Q: The target is the gamma subunit of sarcosine oxidase from Rhodobacterales: MAESELNLIATPPCAGLLPLSIGTVTASEEPSCALTSIAPYRGQEGALSDALKNAHGMAWPKPGRMTGKAGARALWFGQGQALLVGPAPDAGLARHAALTDQSDAWAMVRLSGAGAQDVLARLTPLDLRRGSFKRGHTARTEIAHMMGSLTRLGEEAFLILVFRSMAATLAHDLETAMQSVAARKRL

The starting design is a 66-residue minibinder: MRIEIEKDRALIEVGELVILYIRFRGQRYAYLSIKNGSYLSLPEEKKERYEAIAREAVAYVEKLMQ

This is the structural model for those sequences.
């Protein structure tokens, strides 16, 4: 058998693995964008929130919350940390926070459609009920044996982040869970 | 150089360069990324060097996976 050509891929981490559409659920890779970890210096949290609003249009997120909207979001990302998703960070933020470029560190997947919550219920211990995990809520939680980030974007839409090196594992586990959910609905 | 090998994939680290090698559905992929940075933001000549390093690293790892 002839050896296939090696495909060199600089971005995105799920190329050749996503999108997947199975039943009513779609798993798709979010478009590449800047990802910046922001950790406020002690006593600079308020000034940082003001700088973030002025530069990027969203406040510093409270624990378990996302601020902003498509194209420019801040995700609470653990104690003392948020992830700025979308824009390159304004230089002025560095006066108030440590900034780390994590653009290549994460695979970012959107899971959407009727049944998306049922798919995630197979993969995470997080209570996904809409009264408990609402639009704009975010959590650092286990997803299919991987620590990641899960955000509810809407009634039937979720954003998943896992380390880039785990992108193939995530895609496989999503596929399996999506197949299981689709099989149950055909009954 | 740090190498982690599984059945159909390997993670290879050469300095700041991170290479995720995957065999999937009869195809071979090498995903290039940078620790604490962005590969796409690198100067073009550095990208060319890293592509060459990635091809050499993958060739070495493929022999280990056989």
């Amino acid at each position: 058998m002839a050896e296939s050509e090696l495909n060199l891929i600089a971005t995105p981490p799920c190329a050749g693995l996503l999108p997947l559409s199975i039943g009513t659920v779609t798993a798709s890779e979010e478009p590449s964008c800047a990802l910046t970890s922001i950790a406020p210096y002690r006593g600079q949290e308020g000034a940082l929130s003001d700088a973030l609003k002025n530069a990027h249009g969203m406040a510093w997120p409270k624990p378990g919350r996302m601020t902003g909207k498509a194209g420019a979001r801040a995700l609470w990302f653990g104690q003392g940390q948020a992830l700025l998703v979308g824009p390159a960070p304004d230089a002025g933020l560095a006066r108030h926070a440590a900034l780390t470029d994590q653009s290549d560190a994460w695979a970012m997947v959107r899971l959407s459609g009727a049944g998306a919550q049922d798919v995630l219920a197979r993969l995470t211990p997080l209570d996904l009920r809409r009264g408990s995990f609402k639009r704009g809520h975010t959590a650092r939680t286990e997803i299919a044996h991987m620590m990641g980030s899960l955000t509810r974007l809407g009634e039937e839409a979720f954003l998943i982040l896992v380390f880039r090196s785990m992108a193939a594992t995530l895609a496989h586990d999503l596929e399996t869970a999506m197949q299981s959910v689709a099989a149950r609905k055909r009954l | 150089m740090r190498i982690e090998i599984e059945k159909d994939r390997a993670l290879i680290e050469v300095g700041e360069l991170v290479i995720l090698y995957i065999r999937f559905r009869g195809q071979r992929y090498a995903y290039l990324s940078i620790k604490n940075g962005s590969y796409l933001s690198l100067p073009e000549e550095k990208k060319e060097r890293y592509e060459a390093i990635a091809r050499e690293a993958v060739a070495y790892v493929e022999k280990l996976m056989q």

How does it sit?

A: All structures and binding outcomes here are computed from modelled interfaces, not measured. The binder's fourth strand pairs with the backbone of target N7 and I9, and the following loop hydrogen-bonds to target D101 and D104. Its helix covers target L6 and L8. Each trial modifies the incumbent, the best design so far, and only improvements carry forward.

Q: What does the replacement S38V do?

A: Loop residue S38 grazes target D101, S103 and D104. With valine, predicted binding is far weaker, and no reliable pose emerges. This polar patch may disfavor trading a hydroxyl for a greasy branch.

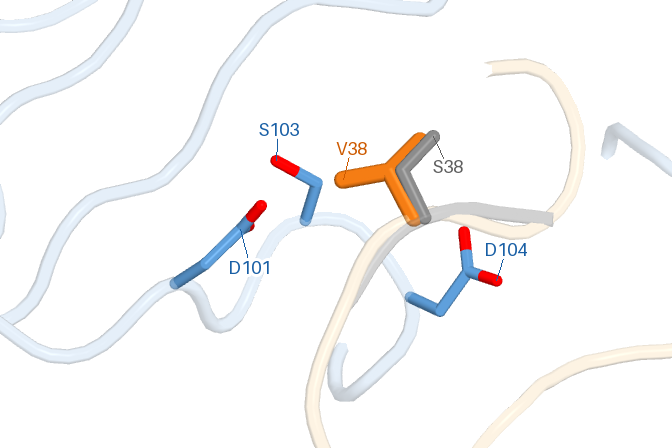
S38V is overlaid on the earlier pose, with the old side chain gray, the new one orange, and target D101, S103 and D104 blue. These views use one predicted model apiece and draw its polar contacts as dashes; the description keeps to bonds found in a majority of the models.

Q: And L20Q+Y31N+S33A+K35R?

A: L20 rests against target S165, Y31 against target I9, P12, P13 and A15, and S33 against target D104 and R164. K35 has no steady partner. The variant is a far better predicted binder and becomes the incumbent.

The pose shifts: Q20 hydrogen-bonds to target T11 and the P12 backbone, and N31 to the target's T11 backbone. A33 keeps serine's neighbors, and R35 brushes target A105. The amides may suit these exposed polar groups, though no replacement can be credited alone.

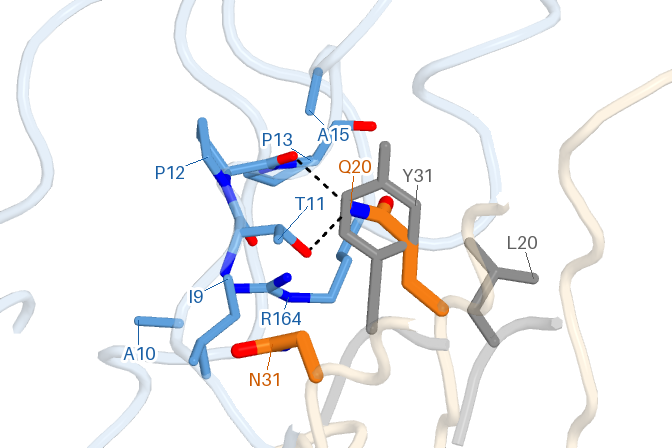
Y31N and L20Q appear with target I9 through P13, A15 and R164.

Q: What about V18K+L32F+E51Q?

A: Strand residues V18 and L32 lightly touch the target, at R164 and at L8 and D104 respectively, while helical E51 leans on target L8. This combination is far inferior by the score and cannot be placed reliably. Lysine near arginine, or phenylalanine's bulk, could be responsible.

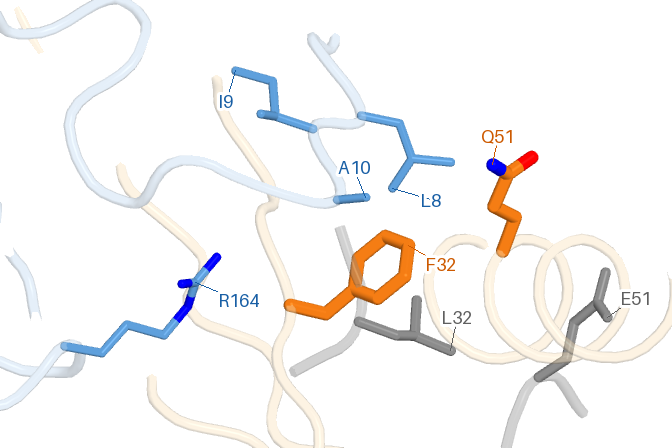
L32F and E51Q are shown with target L8, I9, A10 and R164.

Q: How does G37K fare?

A: G37, in the loop, makes backbone hydrogen bonds with target S103 and D104. Lysine leaves the design much less likely to bind, by the model, with no dependable pose. The loop may need a backbone shape that glycine adopts easily.

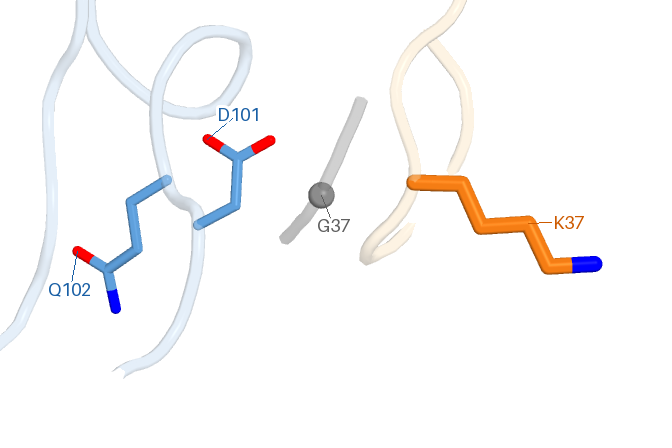
G37K is shown beside target D101 and Q102.

Q: And Y29W+I34N+N36Y?

A: Y29 lies against target N7 and I9, the I34 backbone bonds to target D104, and N36 skims target D101 and A105. Predicted binding is much weaker. The larger rings might crowd the interface, but without a trustworthy pose the cause stays open.

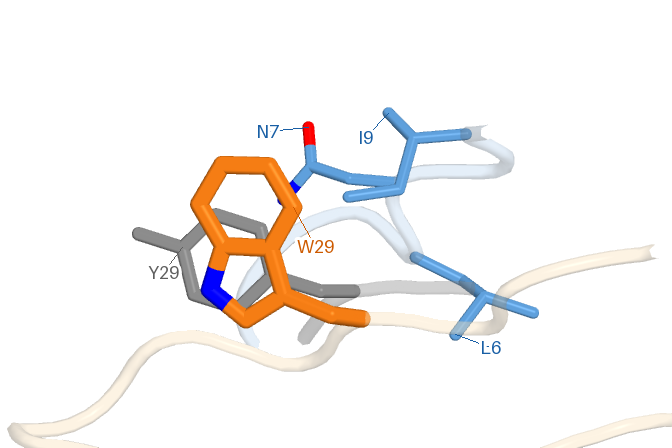
Y29W appears with target L6, N7 and I9.

Q: What happens with E6Q+R28I+Y29F+E51R?

A: E6 hydrogen-bonds to target H172, and R28 to the target's S4 backbone and N7. Y29 contacts target N7 and I9, and E51 target L8. The result is a far poorer predicted binder. Strand pairing survives, but the bonds to target H172 and S4 vanish, as do several contacts of binder R9, which may explain the drop.

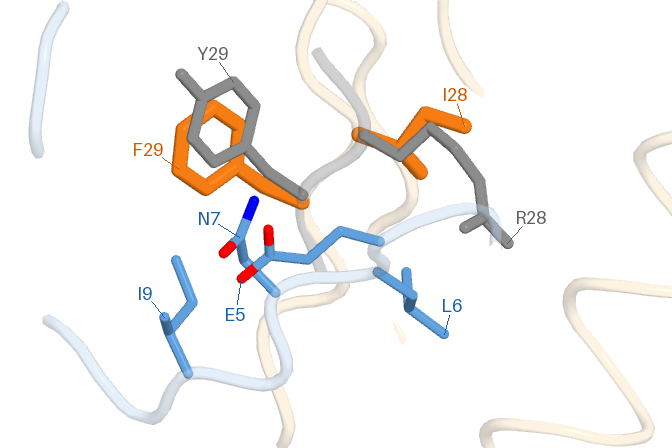
R28I and Y29F appear near target E5, L6, N7 and I9, with the old binder overlaid on the new pose.

Q: What about I34Q?

A: I34, on the fourth strand, bonds to target D104 through its backbone. Predicted binding is stronger with glutamine, making this the incumbent. That bond persists, while binder Q20 gains a hydrogen bond to target R164, and binder N31 another to target T11. Binder E6 and R9 lose bonds, so the benefit may come indirectly from a resettled interface.

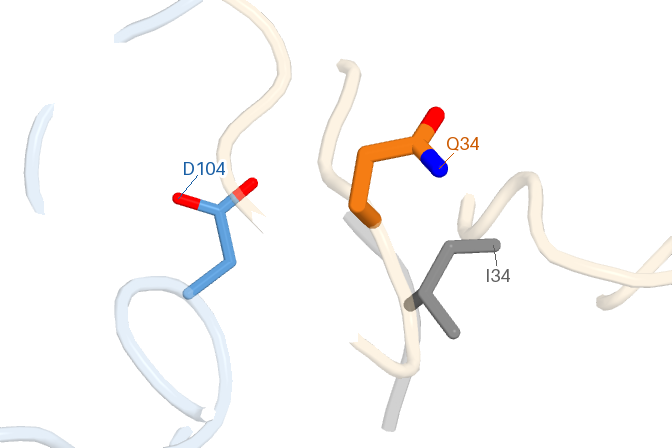
I34Q is shown with target D104.

Q: And L32P+Y39W+L40V?

A: L32 pairs with the backbone of target I9, while loop residues Y39 and L40 cover target A10. By the score, the variant is far inferior. The pairing and both packing contacts disappear. Proline lacks a backbone NH and plausibly disrupts the strand, although the other replacements may contribute.

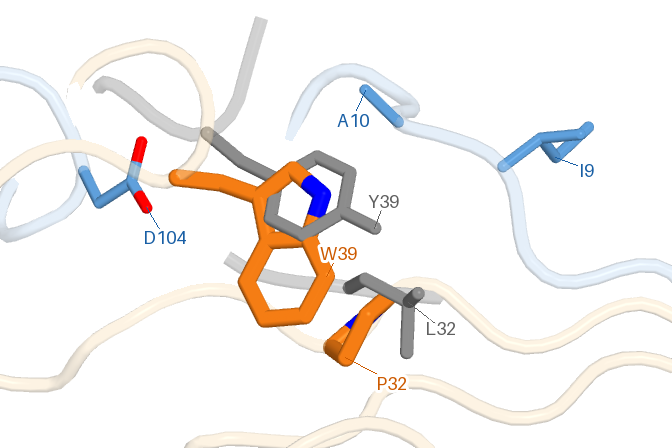
Y39W and L32P appear with target I9, A10 and D104.

Q: How does L11E+Q34L+R35P+K46E do?

A: L11 and K46 lack steady target contacts, Q34 bonds to target D104, and R35 brushes target A105. The model rates binding much less likely. L34 keeps the backbone bond, but binder Q20 loses its bond to target R164. Proline may strain the loop, though the contacts single out no cause.

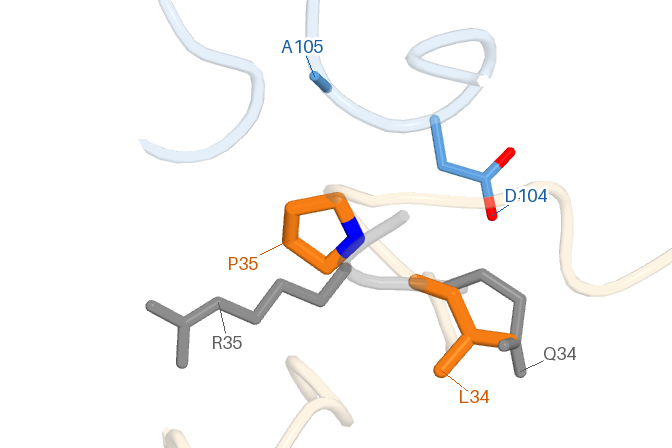
R35P and Q34L are shown with target D104 and A105.

Q: What about Y29F alone?

A: Y29 sits against target N7 and I9. Predicted binding is essentially unchanged, so the incumbent stays. Phenylalanine covers the same residues, suggesting the hydroxyl is dispensable and the earlier combination containing Y29F suffered for other reasons.

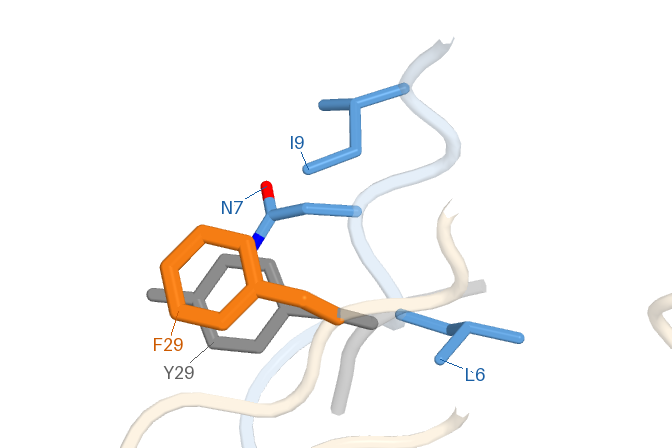
Y29F appears beside target L6, N7 and I9.

Q: And N36I+S38T+E51R?

A: N36 grazes target T100 and D101, S38 grazes target D101, S103 and D104, and E51 rests on target L8. This design is superior by the score and becomes the incumbent.

T38 hydrogen-bonds to target D101 and S103, while I36 and R51 keep their predecessors' contacts. Threonine is shaped like valine but retains a hydroxyl, which may explain the contrast with S38V, although its effect is not isolated.

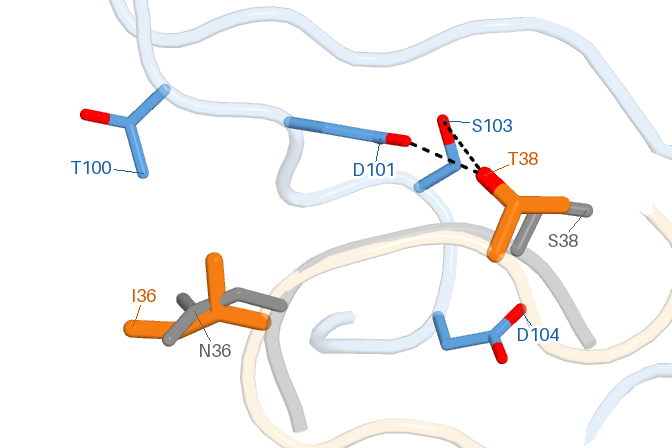
S38T and N36I are shown with target T100, D101, S103 and D104.

Q: What does L32V do?

A: L32 pairs backbone to backbone with target I9. Valine makes a much poorer predicted binder. That pairing goes, along with binder T38's bond to target S103. Valine usually suits strands, so leucine's particular shape may be what positions this one.

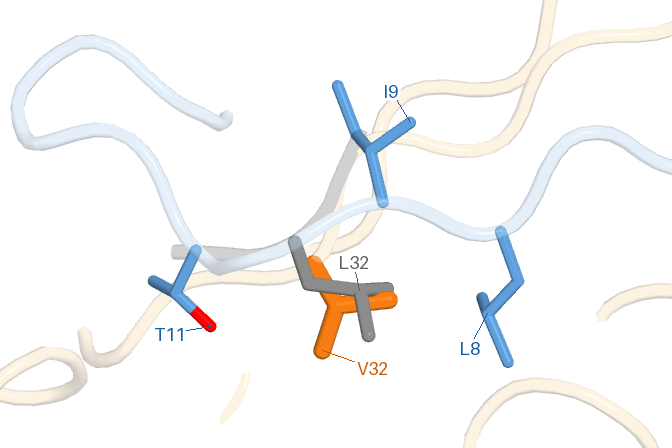
L32V appears near target L8, I9 and T11, with the old binder overlaid on the new pose.

Q: And R28A?

A: R28 bonds to the target's S4 backbone, lies along target L6 and pairs with target N7. Predicted binding is far weaker, with no credible pose. Alanine probably lacks the reach and hydrogen-bond donors to hold this end of the target.

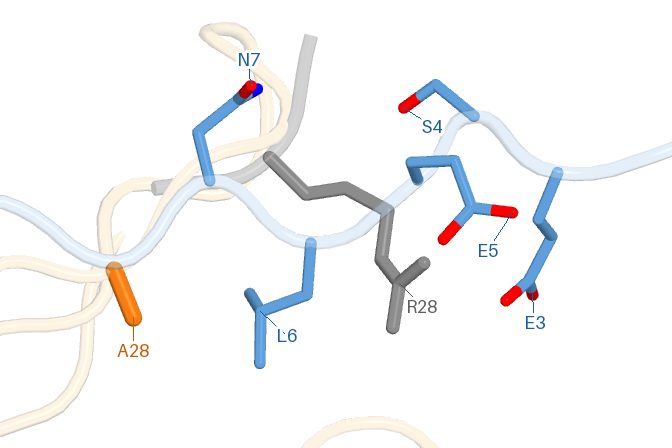
R28A is overlaid on the earlier pose beside target E3 through N7.

Q: What about Y21L+R28V+A30G+R51S?

A: Y21, R28 and A30 surround target L6, A30 also pairs with target N7 and I9, and R51 meets target L8. The variant is far less likely to bind, by the model, and its placement is uncertain. Shrinking all four may uncover the target's leucines, and glycine may loosen the strand.

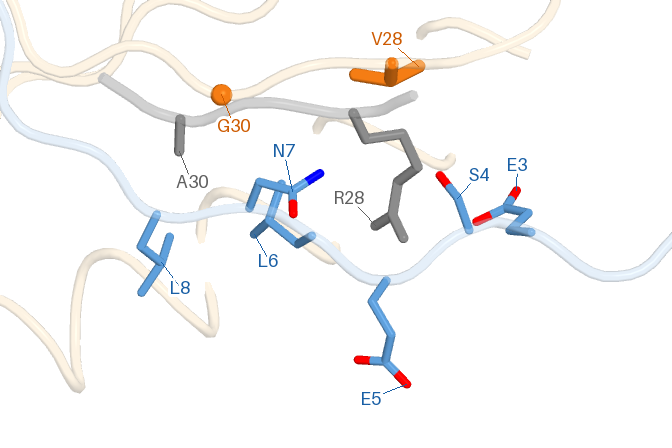
A30G and R28V are overlaid on the earlier pose beside target E3 through L8.

Q: How does N31A fare?

A: N31 touches target I9 and hydrogen-bonds to both backbone and side chain of target T11. Alanine is far inferior by the score, yielding no reliable pose. This supports the inference that the amide anchors the strand.

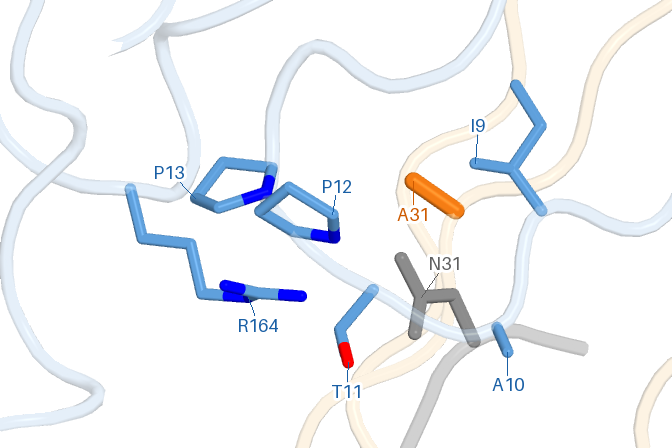
N31A appears with target I9 through P13 and R164.

Q: And R9W?

A: R9, on the second strand, leans on target L17. Tryptophan gives a far poorer predicted binder that cannot be placed confidently. Its rigid ring may not fit where flexible arginine does.

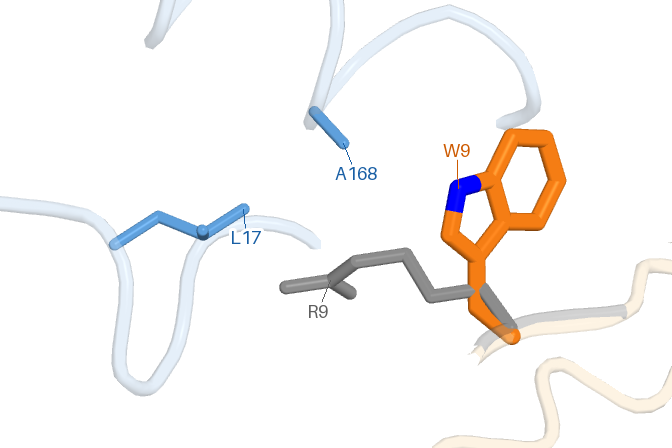
R9W is overlaid on the earlier pose near target L17 and A168.

Q: What happens with L11R+R35L+R55Y?

A: L11 contacts target S165, R35 skims target A105, and helical R55 covers target L8. Predicted binding is much weaker, and the pose is unresolved. Burying a charge at binder position 11 is one possible cause.

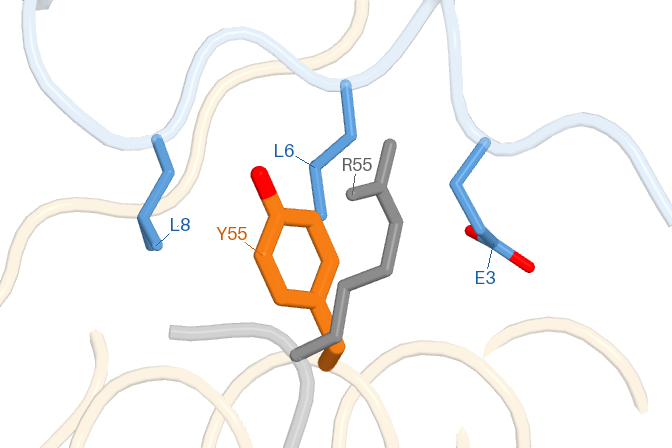
R55Y is shown with target E3, L6 and L8.

Q: Which design is best overall?

A: It carries L20Q+Y31N+S33A+I34Q+K35R+N36I+S38T+E51R, with a confidently modelled interface and far stronger predicted binding than the start. Its sequence is: MRIEIEKDRALIEVGELVIQYIRFRGQRYANLAQRIGTYLSLPEEKKERYRAIAREAVAYVEKLMQ

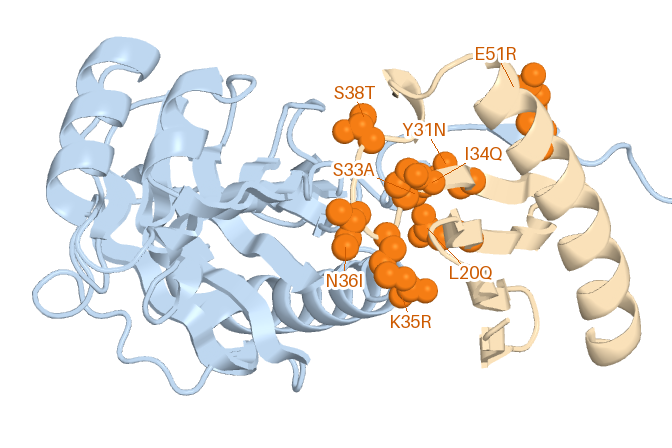
The final complex shows the target pale blue and the binder pale orange, with side chains changed from the start as orange spheres.

Q: What does this target want from a binder?

A: The predictions favor a binder strand paired with target N7 and I9, carrying long, hydrogen-bonding arginine at 28, tyrosine or phenylalanine at 29, and leucine at 32. They favor keeping target L6 and L8 covered, here by binder Y21, A30 and the helix.

Polar patches appear to prefer polar partners: amides at binder 20 and 31 for target R164 and T11, and a hydroxyl at binder 38 for target D101 and S103, beside glycine at binder 37. The predictions argue against shortening binder R28, N31 or L32, removing that hydroxyl, or adding bulk at binder G37 or R9. More tentatively, they discourage proline in the pairing strand or its loop.